The target is a cupin domain-containing protein from Paraburkholderia.

Target sequence: MQLLSMTPRIFKSPQPADFSAFSPVPQPVGQPVTQTRSTSESVPAPGMQVGIWEATPGVWHRQVTKREYSYFIEGHCFFTPYDGEPIEIKAGDSVFFPENSLGIWDIREVTRKAYLIMD

Starting nanobody binder, numbered sequentially: EVQLVESGGGLVEAGGSLRLSCVASGLTNSNATLAWFRQVPGQEREFVSHIQLRDGSTYYADSVKGRFTISRDNAKNAMYLQMNELKPDDTAVYYCAAIVPVDDDGYYDDVYIFWGQGTQVTVSS

This is the structural model for those sequences.
């Protein structure tokens, strides 16, 4: 019997091939139409997901269903909760999204974030 | 396919009440949100209220807090907006909406928004 020592898992800076293909957001608000792509990594913890997400400029509606911590690596964007004030986000900022946050993304410059989703 | 049918709009004097109904069919995602928006001609749609299906949490725009109440009847697949103490500024077309997360193995939550056709509410002074 062994107590498994879980080896730390490094996620190297992603190369283009590590991402999904860019996909347009499902219902853009006007132009330009945001394209998004992400990496996806399983971690050995139920209900947790990590990855890198990237979005091109544009506006669309978003629901953050599960609690999320995100560190913004590059870019400039706003998240506006429907019942709140715009939150301006720049490279170097971190955001905690409570479960079921609902609002509008407005991506001003190509934006990239590292995220942790916690169920 | 998600379909939304609103009813209950009409003409009412200031200070009066109306109850809007929205029957939602085809909605299978338990992480979805049902919402009311309203629109005055020449303006963008304005958030009014929403109710989250997973836990029943409710949220309101500041302009309607204390006067409007959103609720859901799961047995009828219906959502309601009870509007009390109506003001002329509440005059608008009211839209029922279903805000449905895109399921793509669970990373991030883009949504599809499905809209009803709207119901007119007119508040006279």
């Amino acid at each position: 019997m062994q107590l498994l020592s879980m080896t730390p898992r490094i996620f190297k800076s992603p190369q283009p091939a590590d991402f999904s293909a860019f996909s347009p957001v499902p219902q853009p608000v006007g132009q330009p139409v945001t394209q998004t792509r992400s990496t996806s990594e399983s971690v050995p913890a139920p209900g947790m997901q990590v990855g890198i997400w990237e979005a091109t400029p544009g506006v669309w509606h978003r629901q953050v269903t599960k609690r999320e911590y995100s560190y913004f690596i590059e870019g400039h964007c706003f998240f506006t909760p429907y019942d709140g004030e715009p939150i301006e986000i720049k490279a170097g900022d971190s955001v905690f999204f409570p479960e079921n946050s609902l609002g509008i993304w407005d991506i001003r410059e190509v934006t990239r974030k590292a995220y942790l989703i916690m169920d | 396919e998600v379909q939304l049918v609103e009813s209950g709009g009409g003409l009412v004097e200031a200070g009066g009440s109306l109850r809007l109904s929205c029957v939602a069919s085809g909605l299978t995602n338990s992480n979805a949100t049902l919402a009311w928006f309203r629109q005055v001609p020449g303006q963008e749609r304005e958030f009014v209220s929403h109710i989250q299906l997973r836990d029943g949490s409710t949220y309101y725009a500041d302009s309607v807090k204390g006067r409007f109440t959103i609720s859901r009847d799961n047995a009828k697949n219906a959502m309601y907006l009870q509007m009390n103490e109506l003001k002329p500024d509440d005059t608008a077309v009211y839209y029922c909406a279903a805000i449905v997360p895109v399921d793509d193995d669970g990373y991030y939550d883009d949504v599809y928004i499905f809209w009803g056709q709207g119901t007119q509410v007119t508040v006279s002074s």

Every structure and outcome here comes from computational prediction, and none has been measured in an assay.

## Trial 1

Binder V111, in CDR3, packs against target H61, R62 and Q63. How does V111→G rate as a change to predicted binding?

Harmful, most likely. The variant has no reliable pose. Glycine removes the side chain and loosens the backbone, and either could unsettle the loop.

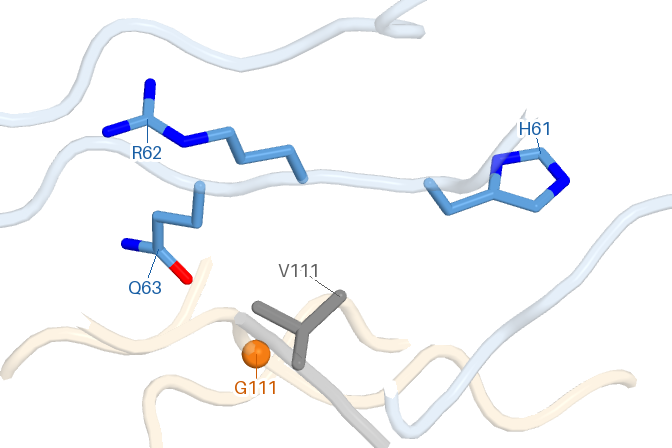
V111→G beside target H61, R62 and Q63, with the old side chain gray, the new one orange and the target blue. The close-ups each come from a single predicted structure, whose polar contacts are dashed; some don't hold up in repeat predictions, and the text doesn't count them.

## Trial 2

Binder T33 in CDR1 rests on target L102, D109 in CDR3 shares a backbone hydrogen bond with target Q63, and V111 lies against target H61 through Q63. Do T33→V, D109→F and V111→N enhance predicted affinity over the working design?

No, they diminish it, and the binder's placement becomes uncertain. Polar asparagine may suit the valine's site poorly, but no substitution is isolated.

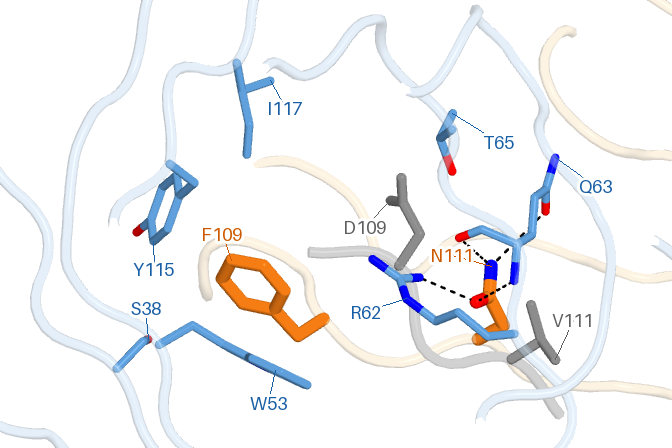
D109→F and V111→N near target W53, R62, Q63 and T65.

## Trial 3

Binder Y112, in CDR3, sits against target P26. What does Y112→N do to modelled binding?

It impairs it, leaving no dependable pose. Aromatic rings stack well on proline, and a small amide probably cannot replace that surface.

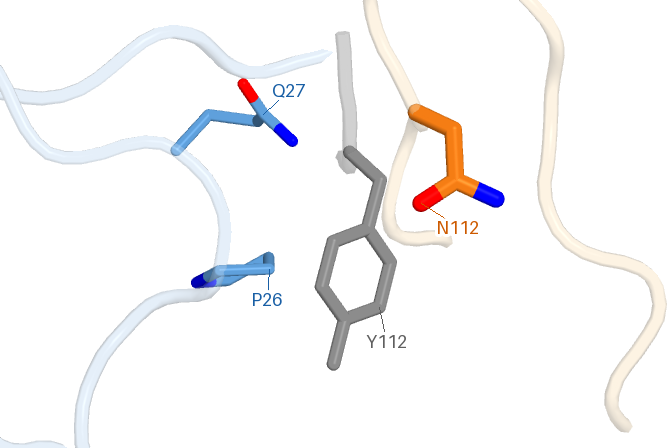
Y112→N beside target P26 and Q27.

## Trial 4

Binder D105, in CDR3, only grazes target Q49. Does D105→G raise, lower or preserve predicted binding?

It preserves it, so the substitution is not kept. Glycine makes no steady contact. Elsewhere, binder Y107 meets target K113, and binder D62 nears the like-charged target E85. The aspartate appears dispensable.

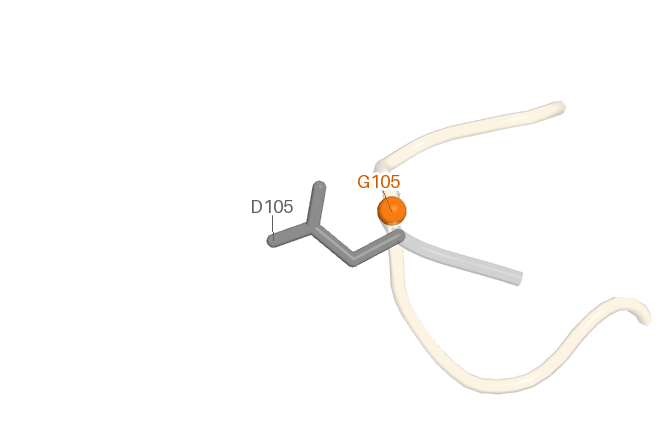
D105→G, with no target residue close enough to draw.

## Trial 5

In CDR3, G106 brushes target Q49, and D110 packs on target P26 and hydrogen-bonds to W60. Binder I113 lies against target H61, its backbone bonded to Q27. Is the variant with G106→S, D110→S and I113→Y expected to bind worse?

Yes, far worse, with no trustworthy pose. Tyrosine might crowd the isoleucine's site, though any of the three could contribute.

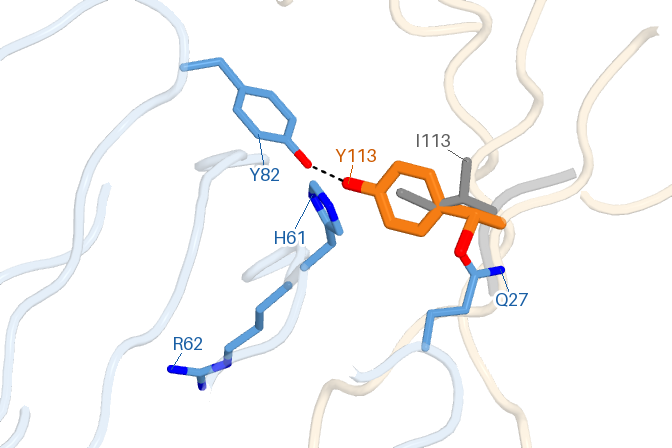
I113→Y near target Q27, H61, R62 and Y82.

## Trial 6

Binder R54, in CDR2, forms a salt bridge with target E99. Does R54→S make a predicted binder that is better, worse or equivalent?

Equivalent, and the working design stays. Serine loses the bridge and just reaches target N100. The charge pair seems to add little, as is common when water competes for both partners.

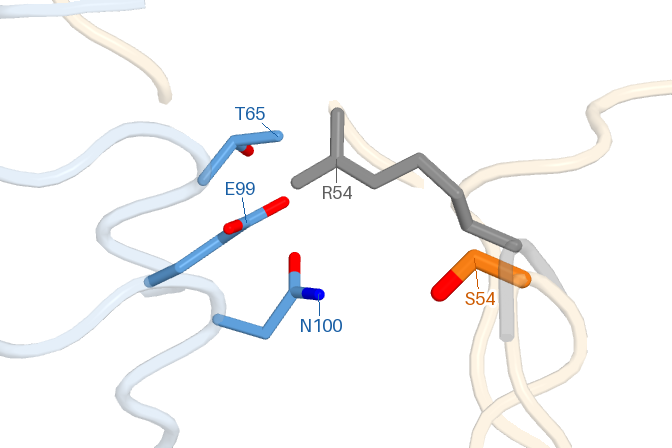
R54→S near target T65, E99 and N100.

## Trial 7

Binder D109 bonds to the target Q63 backbone, Y112 covers target P26, and I113 contacts target Q27 and H61. How do D109→E, Y112→P and I113→V rate for predicted binding?

Very harmful, most likely, and no convincing pose emerges. Proline removes the ring that mattered in trial 3 and restricts the backbone, although the two conservative substitutions may also cost something.

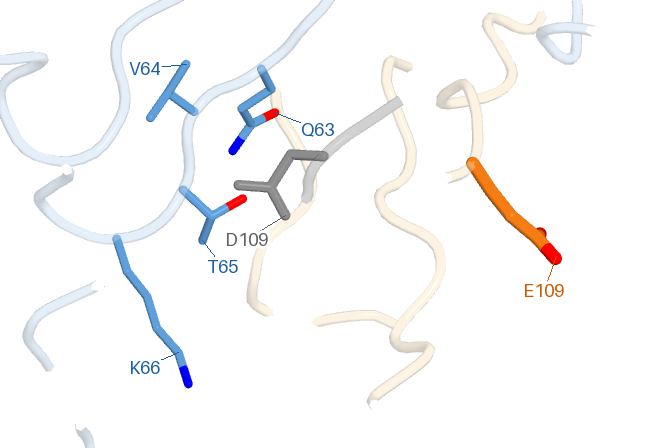
D109→E, laid onto the earlier design's pose, near target Q63, V64, T65 and K66.

## Trial 8

Binder N31, in CDR1, makes a backbone hydrogen bond to target Q63 and packs on T65. Binder G106 and Y107 skim target Q49, with Y107 also near S38, Y115 and I117. Do N31→Y, G106→S and Y107→G enhance computed affinity?

No, it is comparable, and none is kept. Y31 retains both contacts, while S106 and G107 touch the target only lightly. With so little altered at the interface, a tie is plausible.

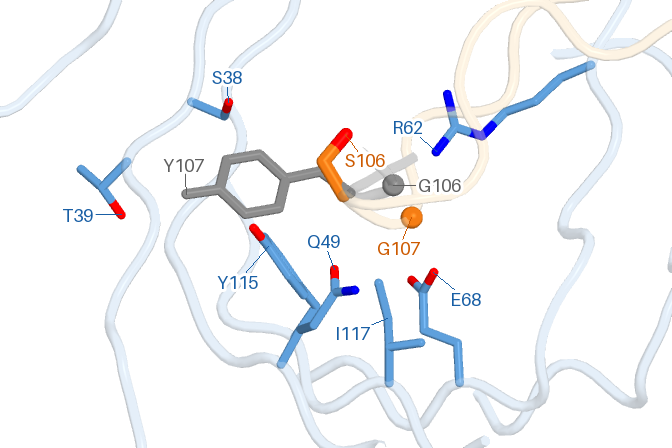
Y107→G and G106→S near target S38, Q49, R62, Y115 and I117.

## Trial 9

Binder N31 contacts target Q63 and T65, while D110 rests on target P26 and bonds to W60. What do N31→Y and D110→G do to predicted binding?

They enhance it, and both enter the working design. Y31 keeps the old contacts, and G110 lightly touches target P26, W60, H61 and R62. Binder P101 now packs on target T65, though binder D62 approaches the like-charged target E85. Glycine may let CDR3 settle more comfortably, but neither substitution is tested alone.

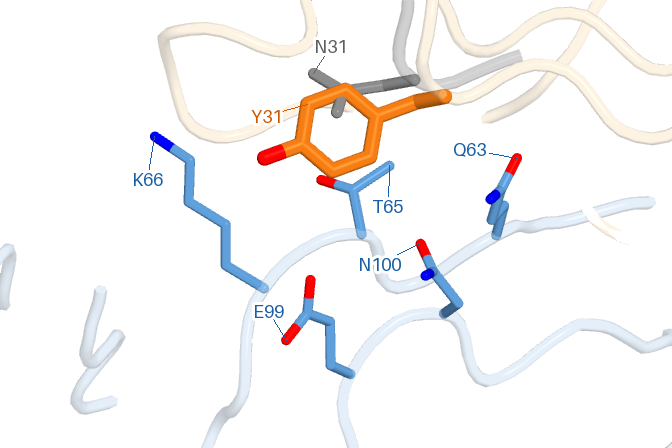
N31→Y near target Q63, T65, K66, E99 and N100.

## Trial 10

Binder H50, in CDR2, lies against target Y82 and L102. Does H50→M raise, lower or preserve modelled binding?

It raises it, and M50 is carried forward. Methionine packs on L102 but no longer on Y82. A flexible, nonpolar chain probably suits the leucine better than a polar ring does.

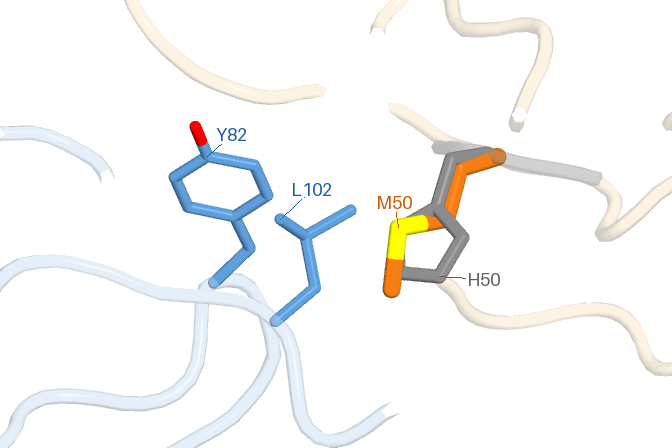
H50→M beside target Y82 and L102.

## Trial 11

In CDR2, R54 pairs with target E99 and Y59 rests on target D83. In CDR3, Y108 packs on target T65 and makes a backbone hydrogen bond to R62. Is the variant with R54→K, Y59→K and Y108→G predicted to bind worse?

No, better, and all three join the working design. K59 adds a salt bridge to target D83, K54 has no stable contact, and G108 only brushes target R62 and Q63. The binder's G106 backbone now bonds to target T65, and its Y107 moves from target W53 to Q49 and K66. The new charge pair and the rearranged loop are both plausible causes.

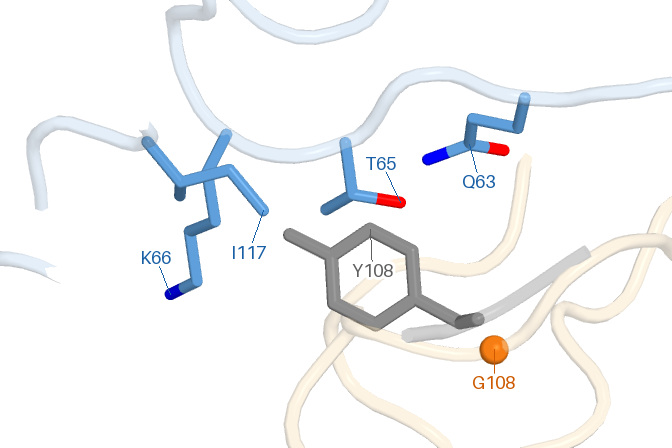
Y108→G near target Q63, T65, K66 and I117.

## Trial 12

In CDR3, P101 grazes target Q63 and T65, Y107 packs on target Q49, K66 and I117, and Y112 covers target P26 and Q27. Do P101→A, Y107→L and Y112→L make a predicted binder that is better, worse or equivalent?

Worse. A101 and L112 keep their neighbors, while L107 lies against target W53, Y115 and I117. Binder G106 loses its bond to target T65, and binder D109 loses its packing on target T36 and its salt bridge to R62. The loop seems to shift, perhaps for want of the ring at 112.

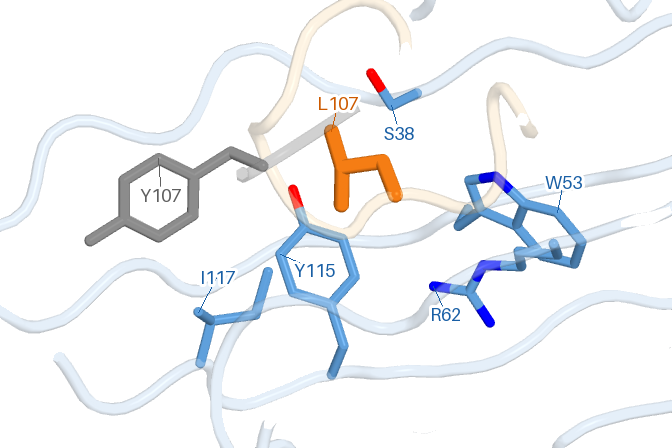
Y107→L, with the old binder laid onto the new pose, near target W53, R62, Y115 and I117.

## Trial 13

Binder D109 hydrogen-bonds to target T36, W53 and W60 and forms a salt bridge with R62. Binder Y107 meets target Q49, K66 and I117, and Y112 meets target P26 and Q27. How do Y107→L, D109→W and Y112→N rate for expected binding?

Very harmful, most likely. W109 packs on target W53 and keeps the backbone bond to W60, but loses the other polar links. N112 hardly reaches its partners, while L107 contacts target R62 and Y115. Losing the carboxylate and the ring at 112 together could explain the large drop.

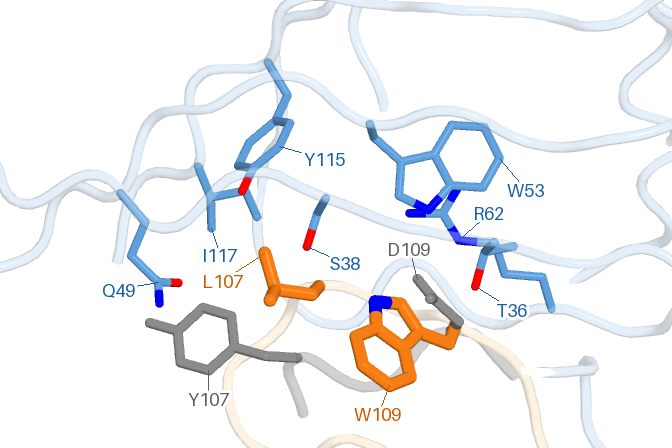
D109→W and Y107→L near target T36, W53, R62 and Y115.

## Trial 14

Binder V102, in CDR3, rests on target P26, and Y107 on target Q49, K66 and I117. Do V102→P and Y107→L enhance predicted affinity?

No, it is comparable, so neither is adopted. P102 makes no lasting contact, and L107 packs only on target K66. New backbone bonds from binder G108 to target R62 and from binder V111 to target H61 may compensate.

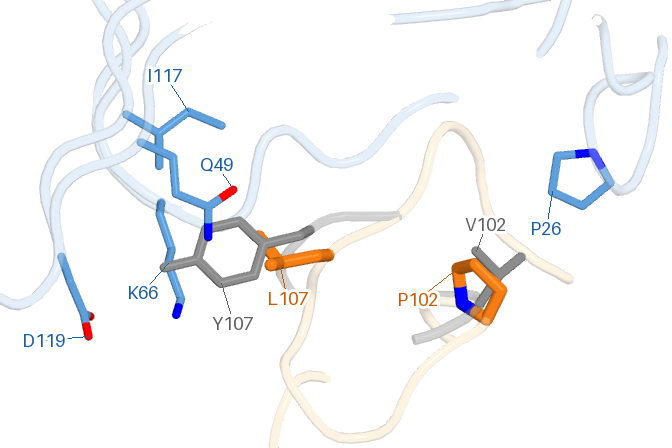
Y107→L and V102→P near target P26, Q49, K66 and I117.

## Trial 15

Binder L53, in CDR2, has no steady contact with the target. What does L53→V do to computed binding?

It leaves it about unchanged and is not kept. Valine also stays clear of the target, which likely explains the tie, even though binder G106 loses its bond to target T65.

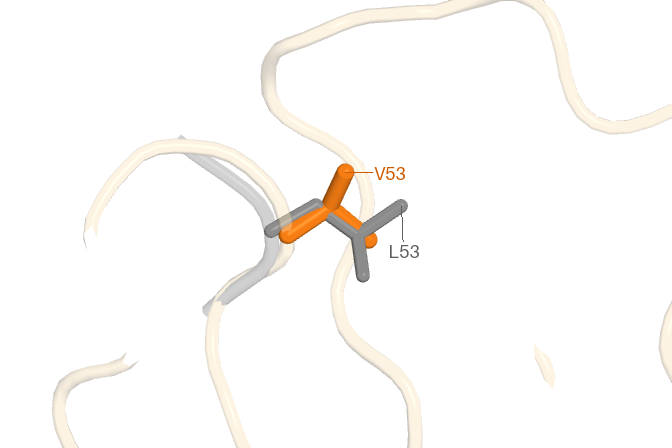
L53→V, with no target residue near enough to show.

## Trial 16

Binder Y107 packs against target Q49, K66 and I117. Does Y107→L alone raise, lower or preserve predicted binding?

It preserves it, and the working design stands. Leucine packs on target Y115. Binder D109 loses its salt bridge to target R62, while binder P101 gains packing on target Q63 and T65, and the D105 backbone bonds to target Q49. This tolerance suggests that the losses in trials 12 and 13 owe more to the accompanying substitutions.

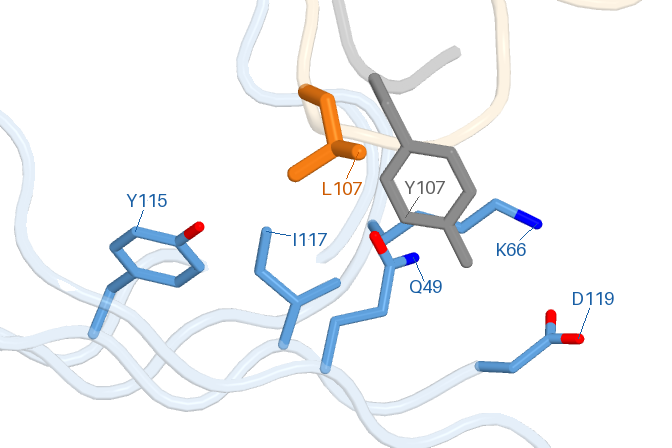
Y107→L near target Q49, K66, Y115 and I117.

## What this target wants

The best design comes from trial 11. It carries N31→Y, H50→M, R54→K, Y59→K, Y108→G and D110→G, and is predicted to bind far better than the starting nanobody.

Final sequence: EVQLVESGGGLVEAGGSLRLSCVASGLTNSYATLAWFRQVPGQEREFVSMIQLKDGSTKYADSVKGRFTISRDNAKNAMYLQMNELKPDDTAVYYCAAIVPVDDDGYGDGVYIFWGQGTQVTVSS

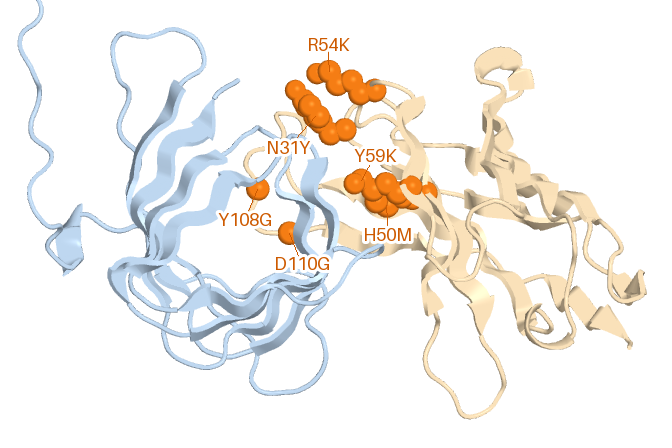
The final complex, with the target pale blue, the binder pale orange and the side chains that differ from the start as orange spheres.

The predictions favor a CDR3 that keeps V111 against target H61 and Q63, and an aromatic Y112 over target P26 and Q27. They also appear to favor I113 beside target H61 and a small, acidic D109 among target T36, W53 and R62, although those two are only changed in combinations.

Around target Y82 and L102, the models favor mostly nonpolar packing from binder F37, F47, I99, T33 and M50, with methionine an individually tested gain. Lysine at 59 opposite target D83, tyrosine at 31 against target T65 and K66, and glycines at 108 and 110 all belong to favored combinations.

Binder positions 53, 54, 105 and 107 tolerate the single substitutions tried. The predictions argue against stripping the side chain from 111, removing the ring at 112 or, less certainly, replacing D109 or I113.